Designing a nanobody against a MazG domain

How can a binder meet a surface crowded with carboxylates while also covering the nonpolar patch beside them? That is the problem at this largely helical site on the NTP pyrophosphohydrolase MazG putative catalytic core domain-containing protein from the Patescibacteria group. Structures and outcomes are computed, not measured, with each effect resting on how a predicted interface scores.

Target sequence: MKTIQEWQKIISEATNRKFPNNVNKSQMDRVKSIKEQLEDVENSLKVEQGLLKNDDHAHQDPDHRIAALIANIFILAEMRGSKIEKELEKVLSWFQQTKV

Starting nanobody: QVQLVESGGGSVQAGGSLRLSCAASGQTSSILVYGWFRQAPGKEREGVAALDINAFSNYYADSVKGRFTVSLDNAKNTVYLQMNSLKPEDTALYYCAASARYVRRVFRASEYEYWGQGTQVTVSA

The two are predicted to dock like this:
């Protein structure tokens, strides 16, 4: 079982090995890629719901589109040195602050 | 400013294999998607395979799934189409295409910015 931090590192390293030119991309270039992957998630769900015609294989398999989005987010997080598990714990704590 | 040059076309008997190459030059680091298209005589151009770099995905037309494989050697800026178990119906002029812009429909030719001249594949019975 891989942790979130392990996935963040593994995905980033695999991407850089396969696409060495990506090491020259900025954090803002990665943000643009994230926006585009989110559009693919939206379109794949619209196809599944019948709101968009399924005339392109790229808009199928919403679960894979979600994974591709997450992978792009992990690449940005790794570029920043982010500790995503720690940040998620803070988010969870915020949800739990209503304890009485 | 991207130039694409296809090579590796030729004649082969049914059941045979060919590997097409597409050498990209110019501003290649901006490319987000590569596509392979083909056009047979008297037919419309159709998408065959695509490689979307930021989606970490390869796409194939149903007619070629399991037989064709697209790949990228990014160090050489060269995209390949490995074509196995070739059929006479695969006979066509094969084009490499690329885009530095987001492509919503990977098999829609009008979304691609850059095109090669094409390389002929002929498959005899």
């Amino acid at each position: 079982m891989k942790t979130i931090q392990e996935w963040q590192k593994i995905i980033s390293e695999a991407t850089n090995r396969k696409f060495p030119n990506n090491v020259n991309k900025s954090q803002m270039d990665r943000v643009k890629s994230i926006k585009e992957q989110l559009e693919d998630v939206e379109n794949s769900l619209k196809v599944e719901q019948g709101l968009l015609k399924n005339d392109d294989h790229a808009h199928q398999d919403p679960d894979h589109r979600i994974a591709a989005l997450i992978a792009n987010i992990f690449i940005l997080a790794e570029m920043r040195g982010s500790k995503i598990e720690k940040e998620l714990e803070k988010v969870l704590s915020w949800f739990q602050q209503t304890k009485v | 400013q991207v130039q694409l040059v296809e090579s590796g076309g030729g004649s082969v008997q049914a059941g045979g294999s060919l590997r097409l190459s597409c050498a990209a030059s110019g501003q290649t680091s901006s490319i987000l998607v590569y596509g392979w298209f083909r056009q047979a005589p008297g037919k419309e151009r159709e998408g065959v395979a695509a490689l979307d770099i930021n989606a970490f995905s390869n796409y194939y037309a149903d007619s070629v799934k399991g037989r064709f494989t697209v790949s990228l050697d990014n160090a050489k800026n060269t995209v390949y189409l490995q074509m196995n178990s070739l059929k006479p119906e695969d006979t066509a002029l094969y084009y490499c295409a690329a885009s530095a812009r987001y492509v919503r429909r990977v098999f829609r030719a009008s979304e691609y910015e850059y095109w090669g001249q094409g390389t002929q594949v002929t498959v005899s019975a």

Numbering is sequential along each chain, with no antibody scheme. Each round makes replacements in the parent sequence, the best nanobody so far.

Problem: What do A55Q and F56Y in CDR2 do together with R104H in CDR3?

Solution: They are predicted to weaken binding and are dropped. In the parent, Ala55 grazes the target, Phe56 rests on target Ala71, Asn72 and Ile75, and Arg104 forms a salt bridge with target Glu39. The variant cannot be placed reliably, and no single replacement can be blamed.

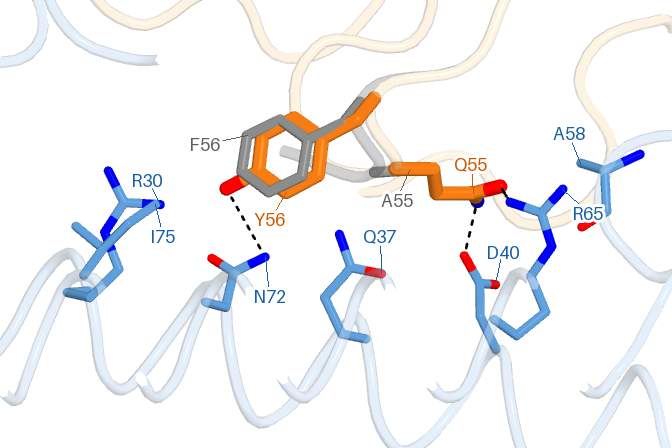
F56Y and A55Q, with old side chains gray, new ones orange and target residues, including Gln37, Asn72 and Ile75, blue. The close-ups each come from a single predicted structure, whose polar contacts are dashed; a bond that most other predictions lack is treated as absent in the text.

Problem: What about S29N in CDR1, I53L in CDR2 and R105W in CDR3?

Solution: This set is inferior by the score, so the parent stays. Binder Ser29 has no stable contact to lose, but Ile53 lies against target Phe19 and Arg105 pairs with target Asp55. Tryptophan cannot supply that charge, a possible cause, though the new binding geometry is uncertain.

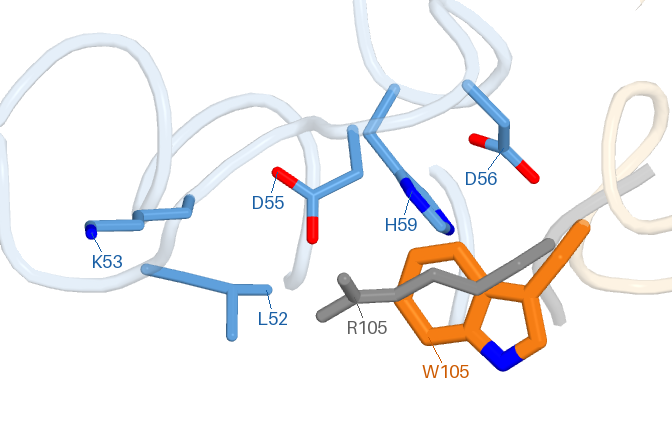
R105W near target Asp55 and Asp56.

Problem: How do L32S in CDR1, Y59N in CDR2 and Y102H in CDR3 fare?

Solution: Predicted binding hardly changes, and none is kept. Ser32 gives up a glancing contact with target Glu36. Asn59 trades the tyrosine's contacts with target His57, Ala58 and Arg65 for a hydrogen bond to Gln60, while His102 preserves the bond to target Asp40. A new salt bridge from binder Arg108 to target Asp56 may offset hydrogen bonds lost elsewhere.

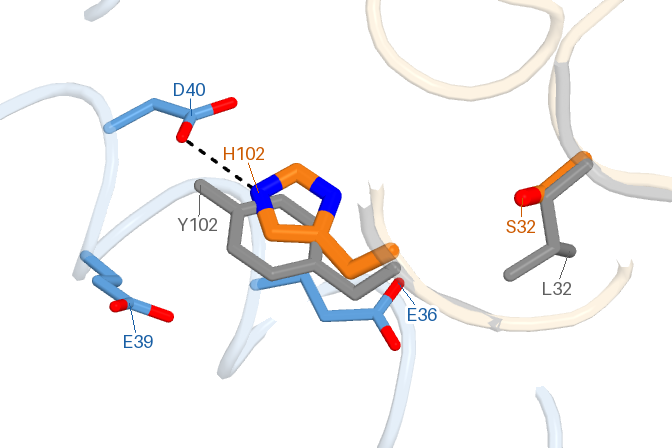
Y102H and L32S with target Glu36, Glu39 and Asp40.

Problem: What does L32E do alone?

Solution: It is predicted to strengthen binding greatly and enters the parent sequence. Leu32 only brushes target Glu36, and Glu32 finds no steady partner here. Elsewhere, binder Asn74 gains hydrogen bonds and packing with target Asn21, while Arg104 loses its salt bridge to target Glu39. These shifts do not readily explain so large a gain.

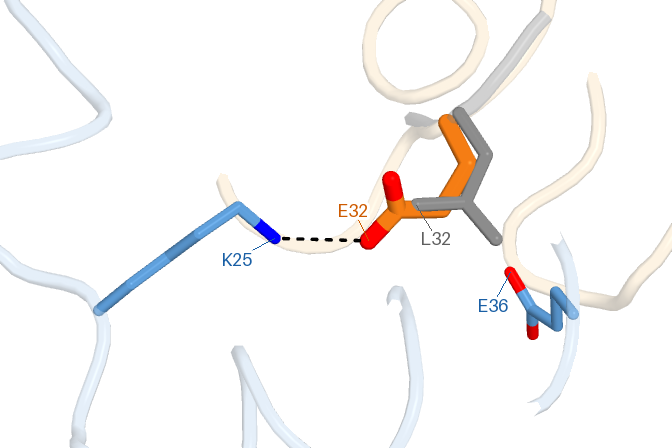
L32E with target Lys25 and Glu36.

Problem: What follows from F56Y by itself?

Solution: Predicted binding diminishes sharply, so Phe56 stays. Its ring nestles among target Phe19, Ala71, Asn72 and Ile75, whereas the tyrosine variant yields no dependable complex. This mostly nonpolar patch probably lacks room or a hydrogen-bond partner for the added hydroxyl.

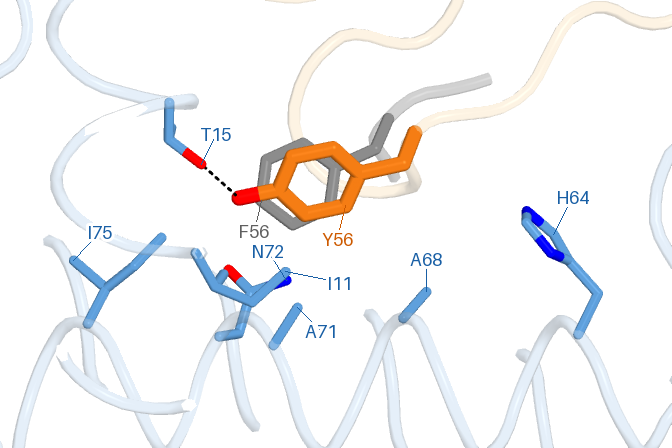
F56Y with target Ala71, Asn72 and Ile75.

Problem: How do I53M and S57D in CDR2 combine with V106Y in CDR3?

Solution: The result is far inferior by the score and is discarded. Met53 still touches target Phe19, and Tyr106 packs against target His57 and Ala58, which valine only skims. Asp57, however, exchanges serine's hydrogen bond to target Arg65 for packing on His64. Partly burying a carboxylate may be costly, but this round does not isolate it.

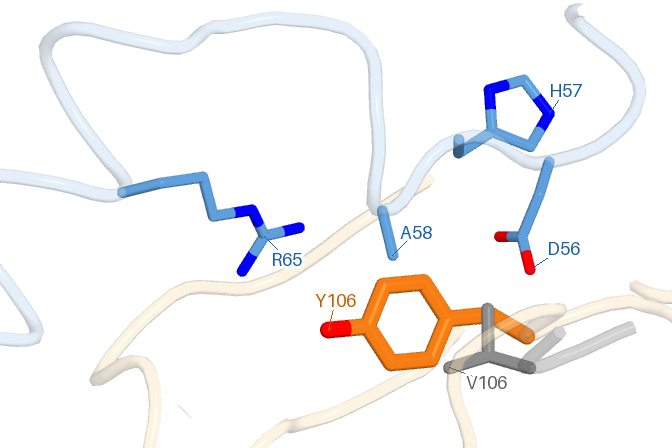
V106Y with target Asp56, His57 and Ala58.

Problem: What happens with F56W, S57A and, in CDR3, A100L?

Solution: Binding is predicted to weaken greatly, and the parent stands. No trustworthy arrangement emerges. Tryptophan may overfill the Phe56 site, Ala57 cannot repeat serine's bond to target Arg65, and Leu100 adds bulk where alanine just reaches target Lys32.

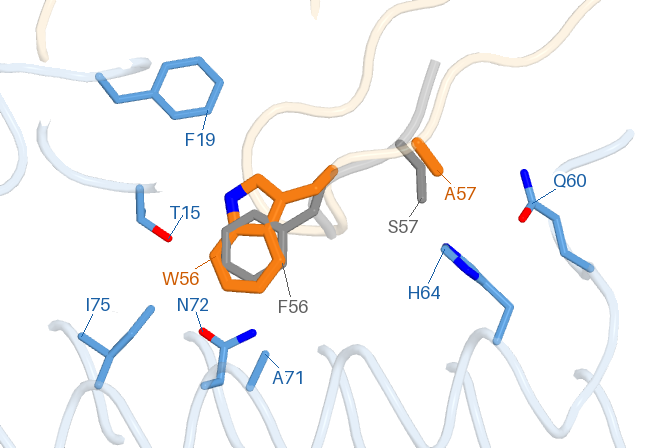
F56W and S57A with target Phe19, His64 and Ile75.

Problem: What comes of D52S in CDR2 with R104H and R108Y in CDR3?

Solution: Together they are predicted to boost binding, and all join the parent sequence. Arg104 has only marginal contacts by now, whereas His104 lies against target Glu36, Glu39 and Asp40 and hydrogen-bonds to Glu39 and Asp40. Tyr108 replaces a salt bridge to target Asp55 with a hydrogen bond and packing. Binder position 52 has no regular contact either way, though serine removes a charge near an acidic surface. Histidine's compact fit is a plausible contributor, but credit belongs to the set.

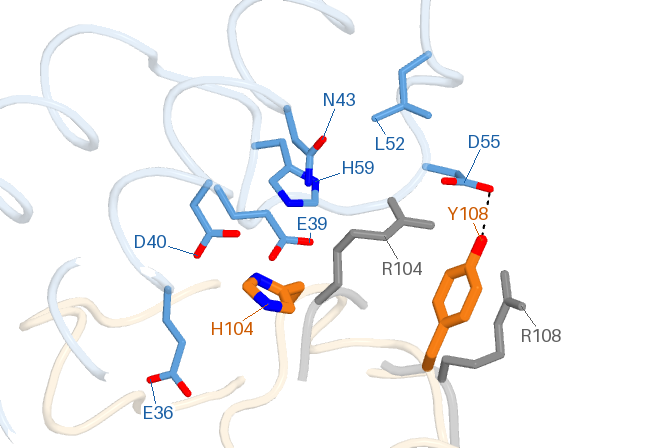
R104H and R108Y with target Glu36, Glu39, Asp40 and Asp55.

Problem: What is the effect of S29A?

Solution: It is level with the parent by the score, and Ser29 remains. Both side chains touch target Asn21, suggesting that the hydroxyl adds little.

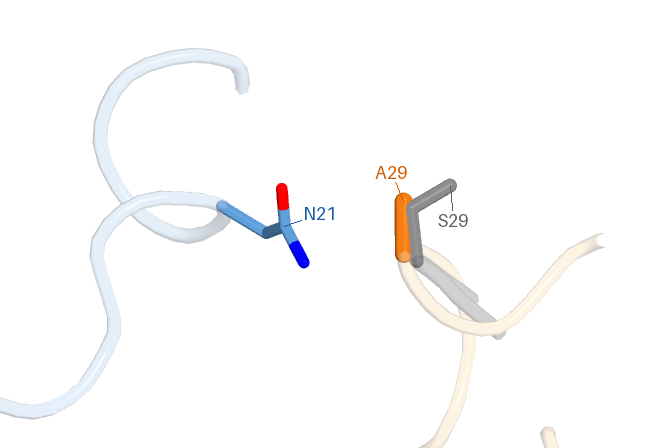
S29A beside target Asn21.

Problem: How does CDR2 respond to N54W, F56Y and S57G?

Solution: A large loss of binding is predicted, so these are left behind. Asn54 hydrogen-bonds to target Asn22 and Arg30, and through its backbone to Asn72; Trp54 merely leans on target Asn22, Lys25 and Arg30. Tyr56 meets target Ala68 instead of the phenylalanine's patch, and Gly57 loses serine's bonds to target His64 and Arg65. Any of these losses could matter.

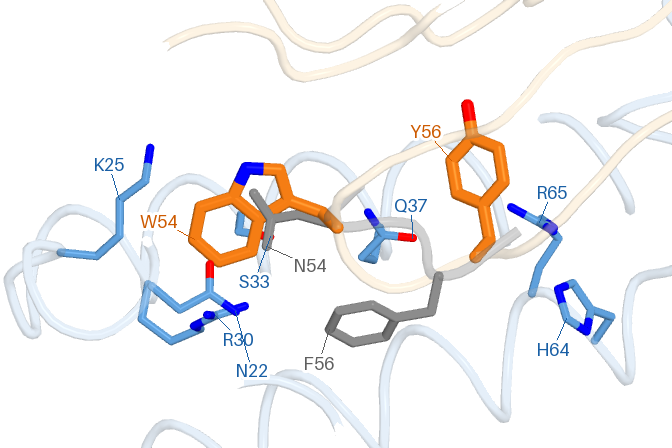
N54W and F56Y with target Asn22, Lys25, Arg30 and Arg65.

Problem: What does I53Y bring?

Solution: It is predicted to diminish binding, and Ile53 is retained. Either residue contacts target Phe19, but with tyrosine, binder Asn54 loses its hydrogen bond to target Asn22. The larger ring may nudge the loop aside.

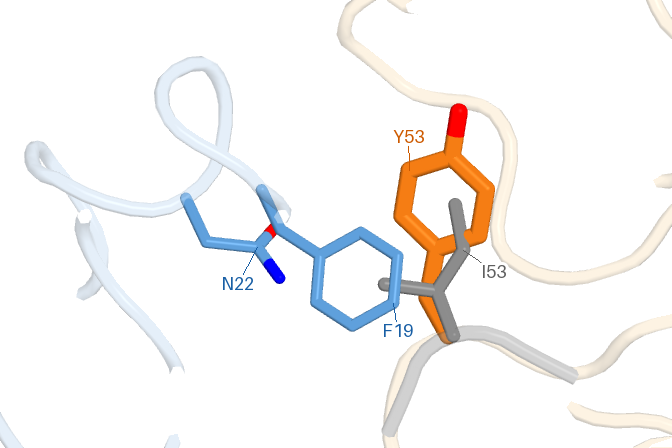
I53Y with target Phe19 and Asn22.

Problem: And I53Y alongside H104R and E113A in CDR3?

Solution: By the score this is far inferior, leaving the parent unchanged. Tyr53 again touches target Phe19, and binder Asn54 again loses target Asn22. Arg104 forms salt bridges with target Glu39 and Asp40 but lacks histidine's packing on Glu36 and Asp40. Binder position 113 makes no lasting contact, so arginine is the likelier, though unproven, source of the extra loss.

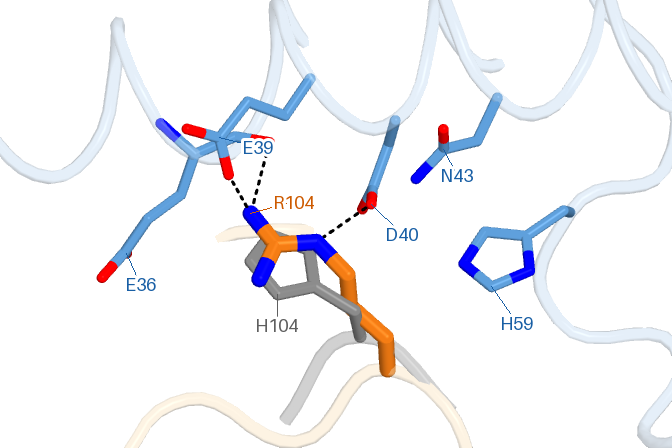
H104R with target Glu36, Glu39 and Asp40.

Problem: How does Y108Q compare?

Solution: Predicted binding holds steady, and the parent keeps Tyr108. Glutamine gives up the hydrogen bond and packing with target Asp55, so those contacts appear dispensable.

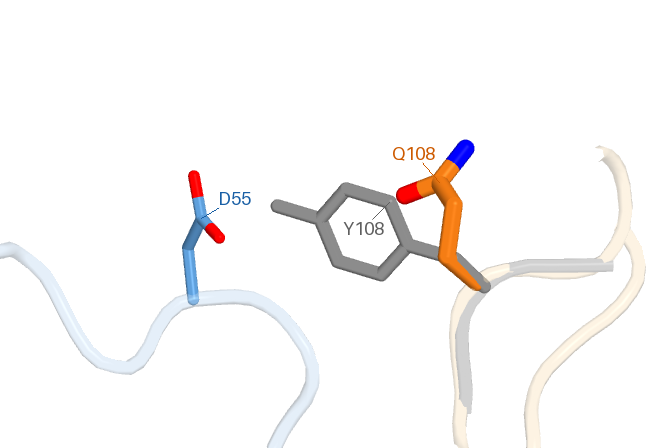
Y108Q with target Asp55.

Problem: What does V106A change?

Solution: The variant is about equal by the score and is not adopted. This position bonds to target Asp56 through its backbone, which alanine also does.

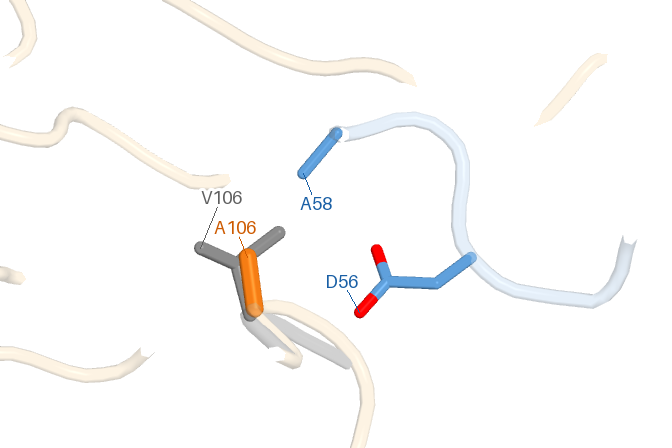
V106A with target Asp56 and Ala58.

Problem: What results from S29T, Y59I and Y102I, one in each CDR?

Solution: They are predicted to weaken binding severely and are set aside. In the parent, Ser29 touches target Asn21, Tyr59 bonds to target Arg65, and Tyr102 bonds to target Gln37 and Asp40. Isoleucine side chains cannot make those hydrogen bonds, which may be why the variant's placement is unresolved.

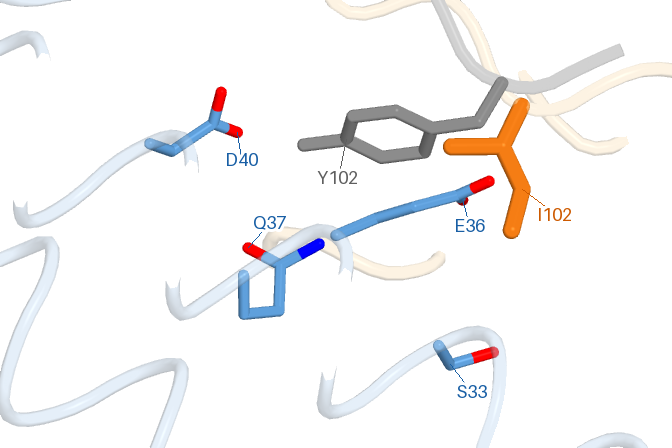
Y102I with target Glu36, Gln37 and Asp40.

Problem: How does Y102Q do on its own?

Solution: It is far inferior by the score, so Tyr102 stays. Glutamine still touches target Glu36 but loses the packing on Gln37 and the bonds to Gln37 and Asp40. Since histidine was tolerated in an earlier combination, a ring that holds a donor toward target Asp40 may matter more than polarity alone.

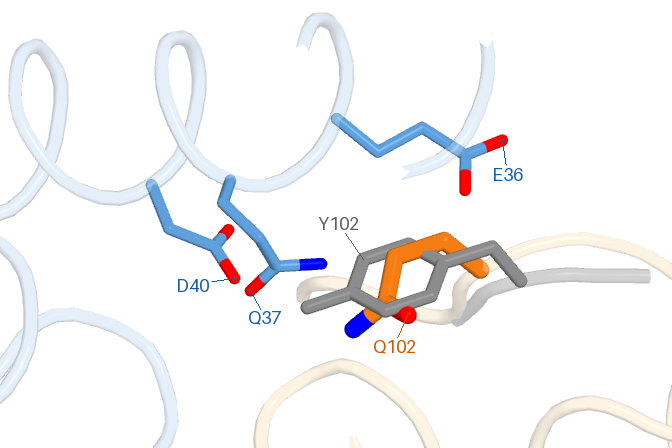
Y102Q with target Glu36, Gln37 and Asp40.

The best design carries L32E, D52S, R104H and R108Y. It is far superior to the start by the score, with a confidently predicted interface.

Final nanobody: QVQLVESGGGSVQAGGSLRLSCAASGQTSSIEVYGWFRQAPGKEREGVAALSINAFSNYYADSVKGRFTVSLDNAKNTVYLQMNSLKPEDTALYYCAASARYVHRVFYASEYEYWGQGTQVTVSA

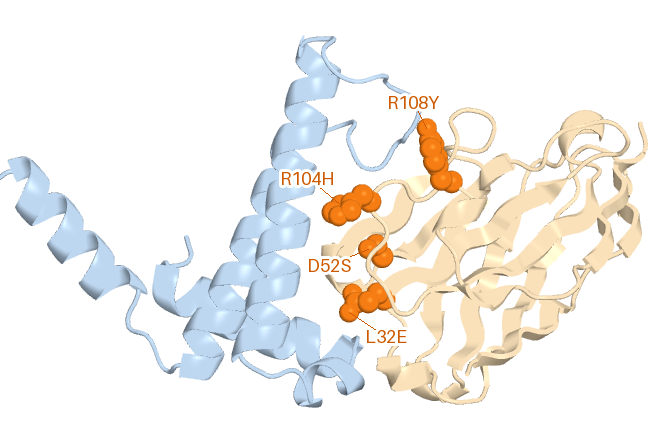
The final complex, with the target pale blue, the binder pale orange and side chains that differ from the start as orange spheres.

The predictions favor a closely fitted CDR2: Phe56 on the patch around target Ala71 and Ile75, Ile53 on target Phe19, and small hydrogen-bonding residues at binder positions 54 and 57. In CDR3 they favor rings bearing hydrogen-bond donors, Tyr102 and His104, against the target's acidic stretch from Glu36 to Asp40, with binder Arg105 retained opposite target Asp55. They also favor binder Glu32, which pairs with target Lys25 in the final model, although the source of its benefit is unclear. Binder positions 29 and 106 tolerate alanine, and 108 tolerates glutamine. The clearest things to avoid are tyrosine at 53 or 56 and glutamine at 102, along with the assumption that an acidic surface is always best met by arginine.